The target was a DUF86 domain-containing protein from Saccharopolyspora.

Target sequence: MLIVAEEGTALDSIDVSAPLRAMVRYGEMALEITPADRADLDSEIDEAALAQCLIIMGDAGKALPASFREENEHIPWTDMIELRDRLRHRYWETTAGLLWREAQAIPRLLPQIRAILGSVESR

Starting antibody Fv, with heavy (HC) and light (LC) chains each numbered sequentially: VH: EVQLEESGPELVRPGTSVKISCKASGYTFTDYWMGWVKQRPGHGFEWIGDIHAGYNRITNNEKFRGKAILTADTSSSTAYMQLSSLTSEDSAVYFCAREGLTHGGLEYWGQGTSVTVSS VL: DIVLTQAAFSNPVTLGASASISCRSSKSISQILYGLQLYWYLQKPGQSPQLLIYQASNRASGAPDRFSGSGSGTDFTLRISRVEAEDVGVYYCAQGYDVPYTFGGGTKLEIK

Predicted complex (target, then binder):
Amino acid sequence: MLIVAEEGTALDSIDVSAPLRAMVRYGEMALEITPADRADLDSEIDEAALAQCLIIMGDAGKALPASFREENEHIPWTDMIELRDRLRHRYWETTAGLLWREAQAIPRLLPQIRAILGSVESR
Amino acid sequence: EVQLEESGPELVRPGTSVKISCKASGYTFTDYWMGWVKQRPGHGFEWIGDIHAGYNRITNNEKFRGKAILTADTSSSTAYMQLSSLTSEDSAVYFCAREGLTHGGLEYWGQGTSVTVSS
Amino acid sequence: DIVLTQAAFSNPVTLGASASISCRSSKSISQILYGLQLYWYLQKPGQSPQLLIYQASNRASGAPDRFSGSGSGTDFTLRISRVEAEDVGVYYCAQGYDVPYTFGGGTKLEIK
């Protein structure tokens, strides 16, 4: 099947900026929701919003081509996708403490995503 | 190269305050967490807290809430820790240390600031 | 708080032999974003600590390849192959999984 050559060309034109922009947007929203003290994450609405932000970030990572993720292995893609799977499919195991703890990684993650996005958009 | 230069030794009296500085160079200061750690002889290490100057976030060890106040000045790439109401239990070496970009391990350490509280 | 327990002294080893240092956590340390938040540090006499292992098993930049880390859950091990005289010092495990972050009490490596 010679679809690979045409799909390869089409895949080479895939816009990776949209998933990266989603990661930035929802990562920033997650930080805005997440309080400095774990005990202050005590609203079911904020917990749901934070969980959804983390899910969207993992979904965005999953939407990127595998080759793109391989070129950017300093981003914990597997961990993000596994977190998203847990939050979507095992939500009864989700606690405010788990969500708060996971959100502590976002300040580390966002600058790296922004740098990747900047590189992609300047080309 | 990455360097963290802490302020010099402090000999202070009980009940006073001291402010330790940690000047960072060789990297983008606002992209990394900066941790603060206390070491007393025979007591190992105690984590005091960390600060992310880029996102203005601070994580505190509850044990040190009210004792240690973490701040940062992005224009000078300098992190600060102020210790207040000093007692003999505050006599220690205090380190600043930068976390890794992809992990929370403390990759680069200052030389340590000795604080001695004596009457 | 998570307590990390280490023996104060390693079993004495001869130069060139292997050494293992154990760290036991009072609470299971689970995988989160950026992996297992379990670290190993070495403090040589008169020096600042240096990071040897991050995420339980990854060698830090500048750490000799004879250092390796392993473990999960509550039990973690630092292994040093071909121990050298310069490896003398105190080895600390540390966790960044749950606040407050904590250090083990340290294990002093003894040679001969």

None of these antibodies was made or assayed, so every structure and outcome is a prediction.

## HC Gly100Ser

The HC Gly100Ser swap was predicted to be harmless but no improvement, and the parent sequence was kept. Serine, like glycine, only grazed target Arg108 from this CDR-H3 position. Neighboring HC Leu101 gained packing against that arginine while HC Tyr55 lost its packing on target Pro111, changes that may have offset each other.

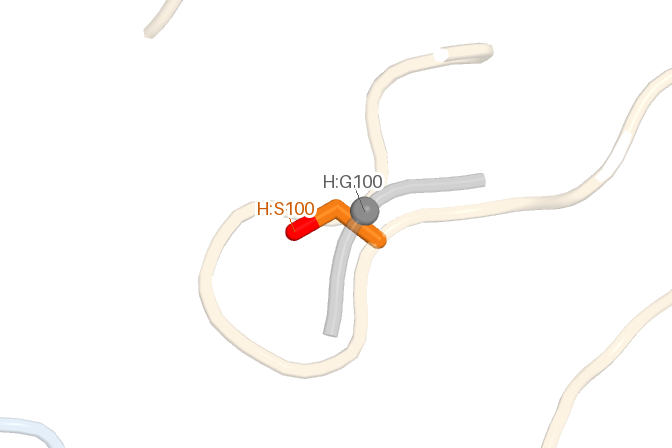
HC Gly100Ser, with the old side chain gray and the new one orange; target residues, blue in other close-ups, are too distant to appear. In every panel, a dashed line is a polar contact in that particular model; the text counts only contacts that most of the models share.

## LC Tyr34Leu

With LC Tyr34Leu, predicted affinity was lower, and the variant was dropped. The CDR-L1 tyrosine had rested against target Pro76, Ala105, Arg108 and Leu109, hydrogen bonding to target Gln112 and, through its backbone, to target Asp79. Leucine retained only the packing on Ala105 and Arg108, and the heavy chain also lost contacts, though HC Arg57 gained one. A smaller, branched side chain apparently could not cover the surface spanned by the ring.

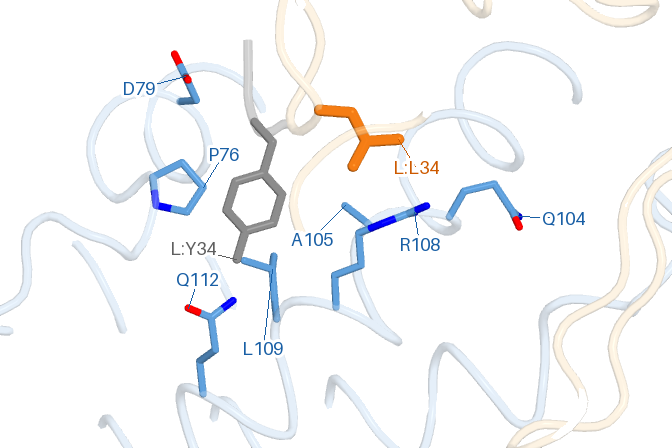
LC Tyr34Leu among target Pro76, Asp79, Ala105, Arg108, Leu109 and Gln112.

## HC Arg57Asp/Leu101Pro

HC Arg57Asp/Leu101Pro was computed to be strongly unfavorable. In the parent sequence, HC Arg57 in CDR-H2 lay against target Leu31 and hydrogen bonded to the backbone of target Thr34, while HC Leu101 in CDR-H3 met target Gln112 through packing and a backbone hydrogen bond. The variant could not be placed reliably. Aspartate lacks arginine's reach and donor groups, and proline constrains the backbone, so either swap could have been responsible.

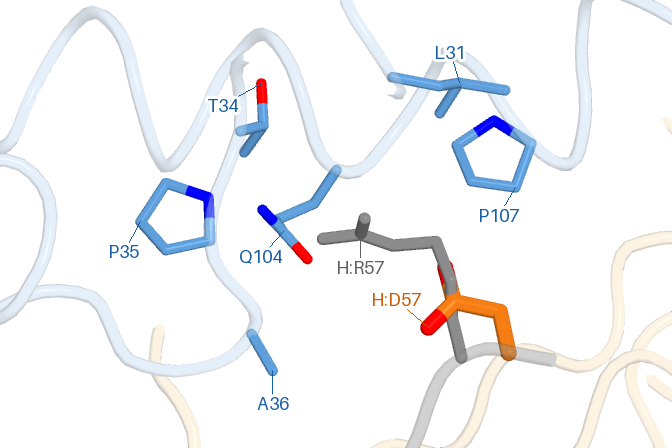
HC Arg57Asp with target Leu31, Thr34, Pro35 and Ala36.

## LC Asp98Gln

LC Asp98Gln brought a large predicted loss. The CDR-L3 aspartate had formed salt bridges with target Arg38 and Arg101, and with glutamine no dependable binding mode emerged. A neutral amide was probably a poor substitute for a negative charge beside these arginines.

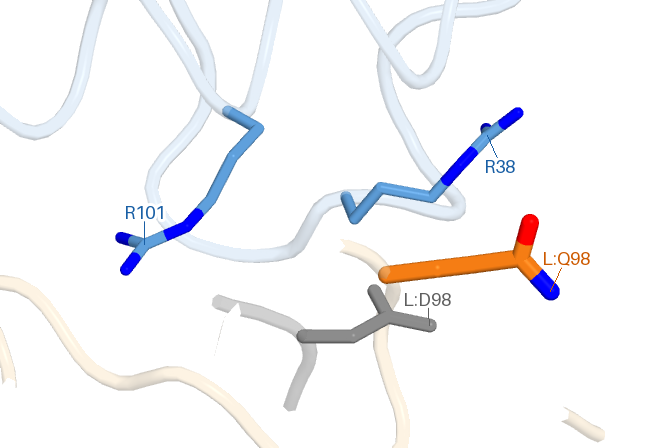
LC Asp98Gln beside target Arg38 and Arg101.

## HC Asp31Ser

The HC Asp31Ser variant had much lower predicted affinity. This CDR-H1 aspartate had only brushed target Pro111, yet its replacement left the antibody's position uncertain. The contacts did not explain so large an effect.

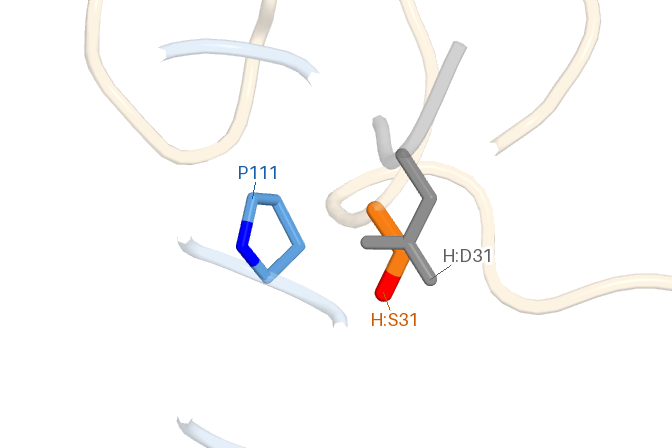
HC Asp31Ser near target Pro111.

## HC Glu99Gln

HC Glu99Gln was computed to be favorable and entered the parent sequence. A salt bridge from CDR-H3 to target Arg108 became a hydrogen bond, and HC Leu101 lost its backbone bond to target Gln112. These changes alone did not account for the gain. One possibility is that a neutral amide cost less to remove from water than a carboxylate while still engaging the arginine.

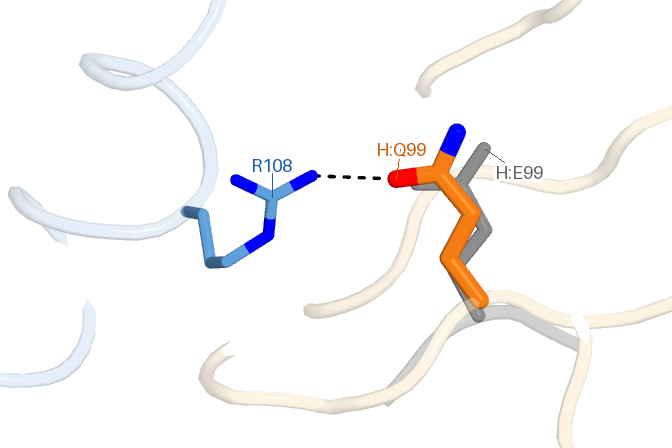
HC Glu99Gln next to target Arg108.

## HC Tyr55Phe/LC Tyr34Lys

Together, HC Tyr55Phe/LC Tyr34Lys were predicted to be very harmful. HC Tyr55 in CDR-H2 had covered target Leu31, Pro107 and Leu110, and LC Tyr34 had occupied the patch around target Ala105. No trustworthy complex was obtained. Phenylalanine removed only a hydroxyl, whereas lysine replaced a ring with a positive charge near target Arg108. Lysine was thus the likelier cause, although neither swap was tried alone.

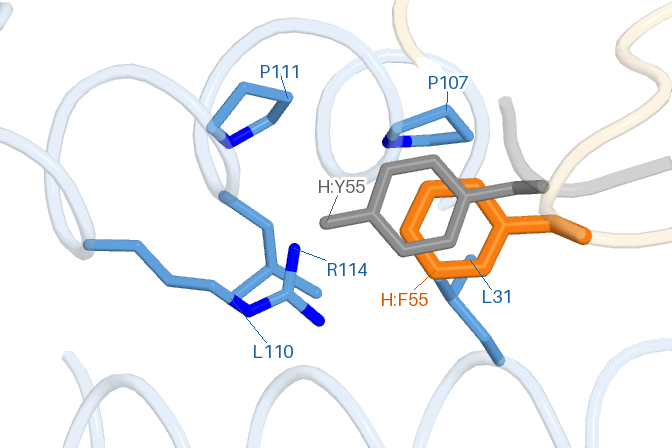
HC Tyr55Phe with target Leu31, Pro107, Leu110, Pro111 and Arg114.

## HC Gly100Leu/LC Gly35Val

With HC Gly100Leu/LC Gly35Val, the modelled interface deteriorated sharply. HC Gly100 had scarcely reached target Arg108, while the backbone of LC Gly35 in CDR-L1 had hydrogen bonded to target Asp79. The variant had no well-defined placement. Glycine fits tight spaces and unusual backbone angles, so a branched side chain may have distorted either loop.

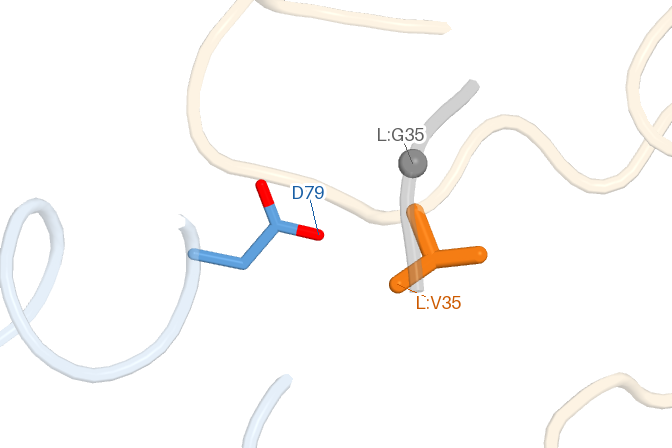
LC Gly35Val beside target Asp79.

## LC Tyr34Phe/Tyr101Arg

LC Tyr34Phe/Tyr101Arg gave a predicted gain, and both swaps were carried forward. LC Phe34 kept the tyrosine's packing and its backbone bond to target Asp79, giving up the hydrogen bond to target Gln112. This suggested that the ring mattered more than the hydroxyl. In CDR-L3, LC Tyr101 had skimmed target Gln104, and the arginine replacing it found no lasting partner on the target.

Elsewhere, HC Leu101 recovered its backbone bond to target Gln112, and LC Asp98 lost its salt bridge to target Arg38. The gain could not be assigned to either swap alone.

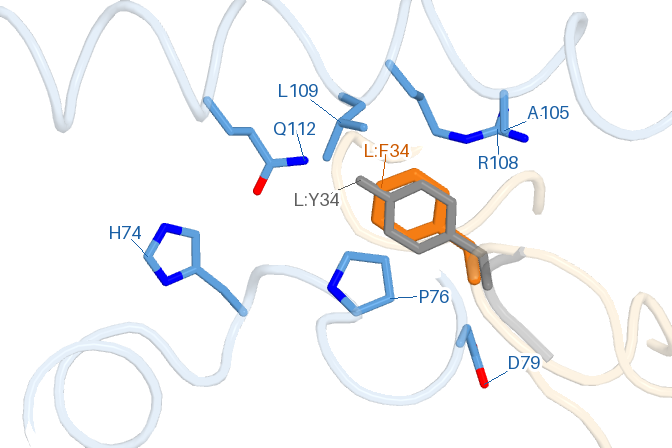
LC Tyr34Phe among target Pro76, Asp79, Ala105, Arg108, Leu109 and Gln112.

## HC Tyr55Leu/Thr59Ile

For HC Tyr55Leu/Thr59Ile, predicted affinity was far lower. HC Leu55 still reached target Pro107 but no longer target Leu31 or Leu110, and HC Ile59 lost the threonine's faint contact with target Trp100 and Gln104. The antibody shifted, breaking the contacts of HC His52, Arg57 and Arg65 with target Pro107, Thr34 and Asp37, respectively. The ring may have braced this side of the interface, though the second CDR-H2 swap could also have contributed.

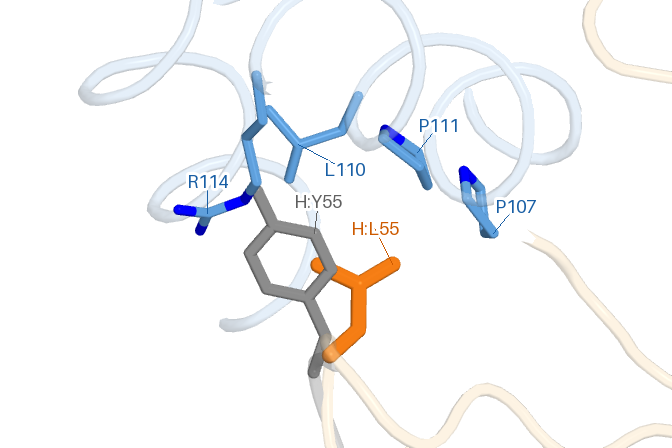
HC Tyr55Leu with target Pro107, Leu110, Pro111 and Arg114, the earlier binder superimposed on the new pose.

## HC Gly104Asp/LC Asp98Ile

The pair HC Gly104Asp/LC Asp98Ile was computed to be highly unfavorable. Where glycine had hardly touched target Arg108, HC Asp104 in CDR-H3 formed salt bridges to target Arg101 and Arg108. LC Ile98, however, lost the aspartate's bridge to target Arg101 and made no stable contact. LC Tyr97 also lost a hydrogen bond to that arginine, and LC Leu33 its packing on target Glu102. The new bridges and other added contacts apparently did not compensate.

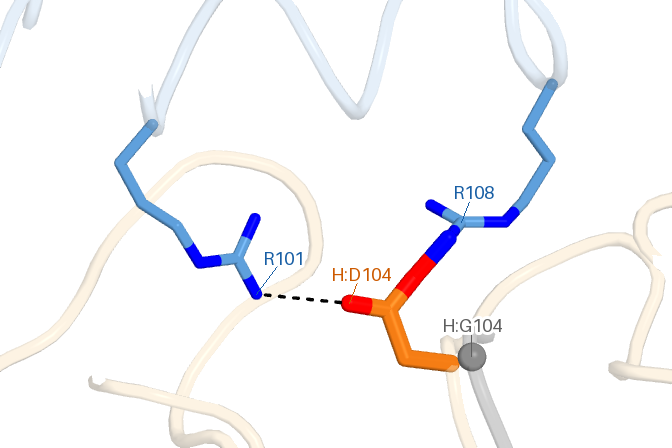
HC Gly104Asp with target Arg101 and Arg108.

## LC Tyr97Asn/Val99Pro

After LC Tyr97Asn/Val99Pro, the modelled interface deteriorated greatly. LC Tyr97 had both packed against and hydrogen bonded to target Arg101, which asparagine barely reached. LC Pro99 preserved valine's contact with target Trp100. The contacts pointed toward loss of the tyrosine, but proline might also have strained CDR-L3.

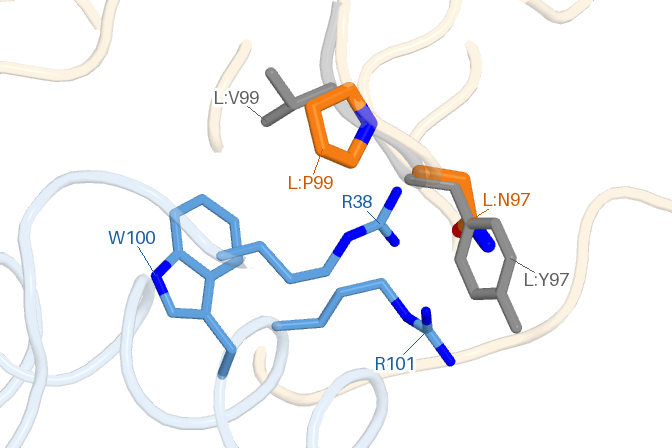
LC Tyr97Asn/Val99Pro near target Arg38, Trp100 and Arg101.

## HC Arg57Tyr

HC Arg57Tyr was predicted to be severely harmful. In the parent sequence, the arginine lay against target Leu31 and hydrogen bonded to the target backbone at Leu31, Thr34 and Pro35. Tyrosine yielded no reliable bound structure. Like aspartate earlier, it presumably could not replace a flexible side chain able to donate several hydrogen bonds.

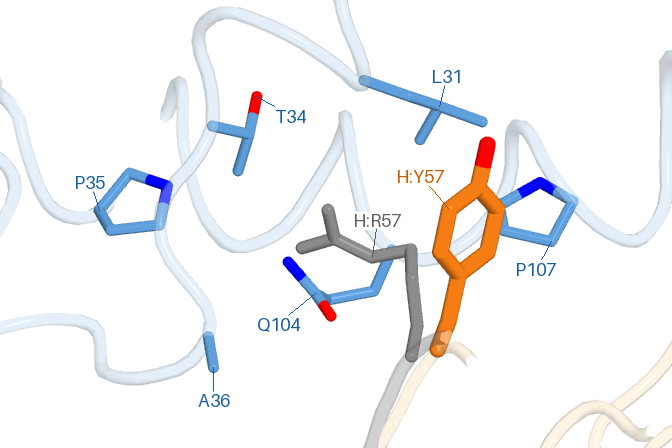
HC Arg57Tyr with target Leu31, Thr34, Pro35 and Ala36, the variant superimposed on the earlier pose.

## HC Leu101Met/LC Phe34Lys

HC Leu101Met/LC Phe34Lys produced a large predicted loss. HC Leu101 had packed against target Arg108 and Gln112, adjoining the patch covered by LC Phe34, and the variant's contacts could not be established. Both variants carrying LC Lys34 had now fared poorly, consistent with lost ring packing and repulsion from target Arg108, though each included another swap.

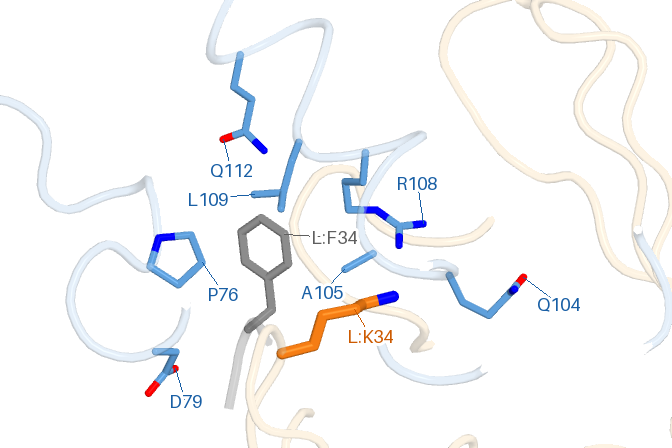
LC Phe34Lys among target Pro76, Asp79, Ala105, Arg108 and Leu109.

## LC Gly35Tyr

On its own, LC Gly35Tyr was computed to be very unfavorable. Glycine had supplied a backbone hydrogen bond to target Asp79, and with tyrosine the complex was poorly defined. As with the earlier valine variant, the loop may have lacked the room or flexibility for a bulky side chain.

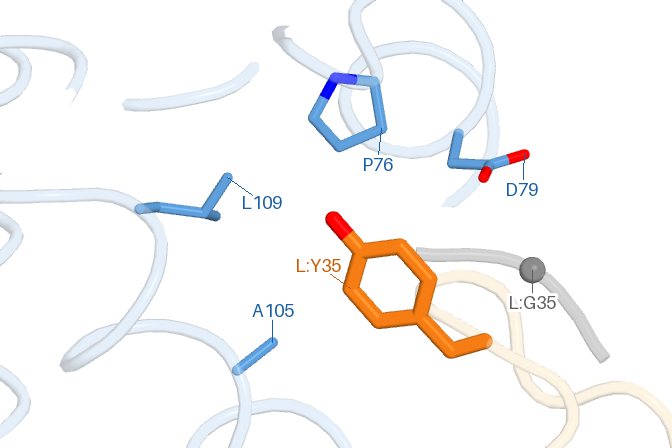
LC Gly35Tyr with target Pro76, Asp79, Ala105 and Leu109.

## HC Gly100Ser/LC Gln31Leu

With HC Gly100Ser/LC Gln31Leu, the modelled interface improved, and the variant became the parent sequence. In CDR-L1, LC Leu31 traded glutamine's hydrogen bond to target Asp79 for packing against target Arg101 and Glu102, probably along their nonpolar stems. LC Ile32 left target Arg101 for target Glu82 and Leu83, and LC Lys27 no longer sat near that arginine's like charge.

HC Ser100 still only grazed target Arg108, which lost its hydrogen bond to HC Gln99 and gained one to the HC Leu101 backbone. Serine's earlier neutrality hinted that leucine mattered more, but that comparison involved a different parent sequence.

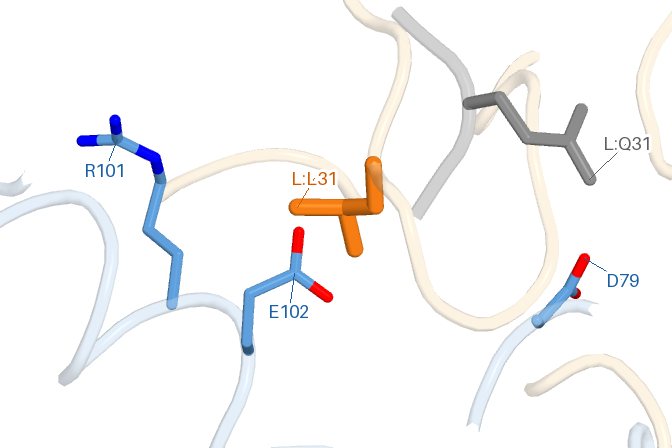
LC Gln31Leu with target Asp79, Arg101 and Glu102.

## What the predictions favored

The best design combined HC Glu99Gln/Gly100Ser with LC Gln31Leu/Tyr34Phe/Tyr101Arg. It was computed to be far more favorable than the start, and its interface was modelled with confidence.

Final sequence: VH: EVQLEESGPELVRPGTSVKISCKASGYTFTDYWMGWVKQRPGHGFEWIGDIHAGYNRITNNEKFRGKAILTADTSSSTAYMQLSSLTSEDSAVYFCARQSLTHGGLEYWGQGTSVTVSS VL: DIVLTQAAFSNPVTLGASASISCRSSKSISLILFGLQLYWYLQKPGQSPQLLIYQASNRASGAPDRFSGSGSGTDFTLRISRVEAEDVGVYYCAQGYDVPRTFGGGTKLEIK

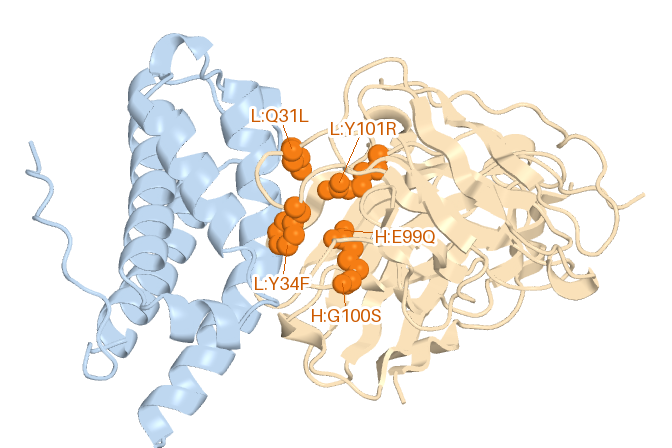
The final complex, with the target pale blue, the binder pale orange and the side chains that differ from the start as orange spheres.

The predictions favored nonpolar coverage of the target's helices: aliphatic side chains at LC 31 to 33 and HC 101, an aromatic ring at LC 34, and HC Trp33, His52 and Tyr55 around target Pro107. The preferred polar groups depended on the site. Target Arg38 and Arg101 were best served by acidic LC Asp98 with LC Tyr97 alongside, and the target backbone around Thr34 by HC Arg57, while HC Arg65 paired with target Asp37. At HC 99, neutral glutamine was preferred even over a salt-bridging glutamate.

The predictions argued against leucine or lysine at LC 34, bulk at LC Gly35, removal of the charge at LC 98, serine at HC 31 and replacement of HC Arg57. Shrinking HC Tyr55 or LC Tyr97 also looked costly, although that evidence, like the evidence against lysine, came only from paired swaps.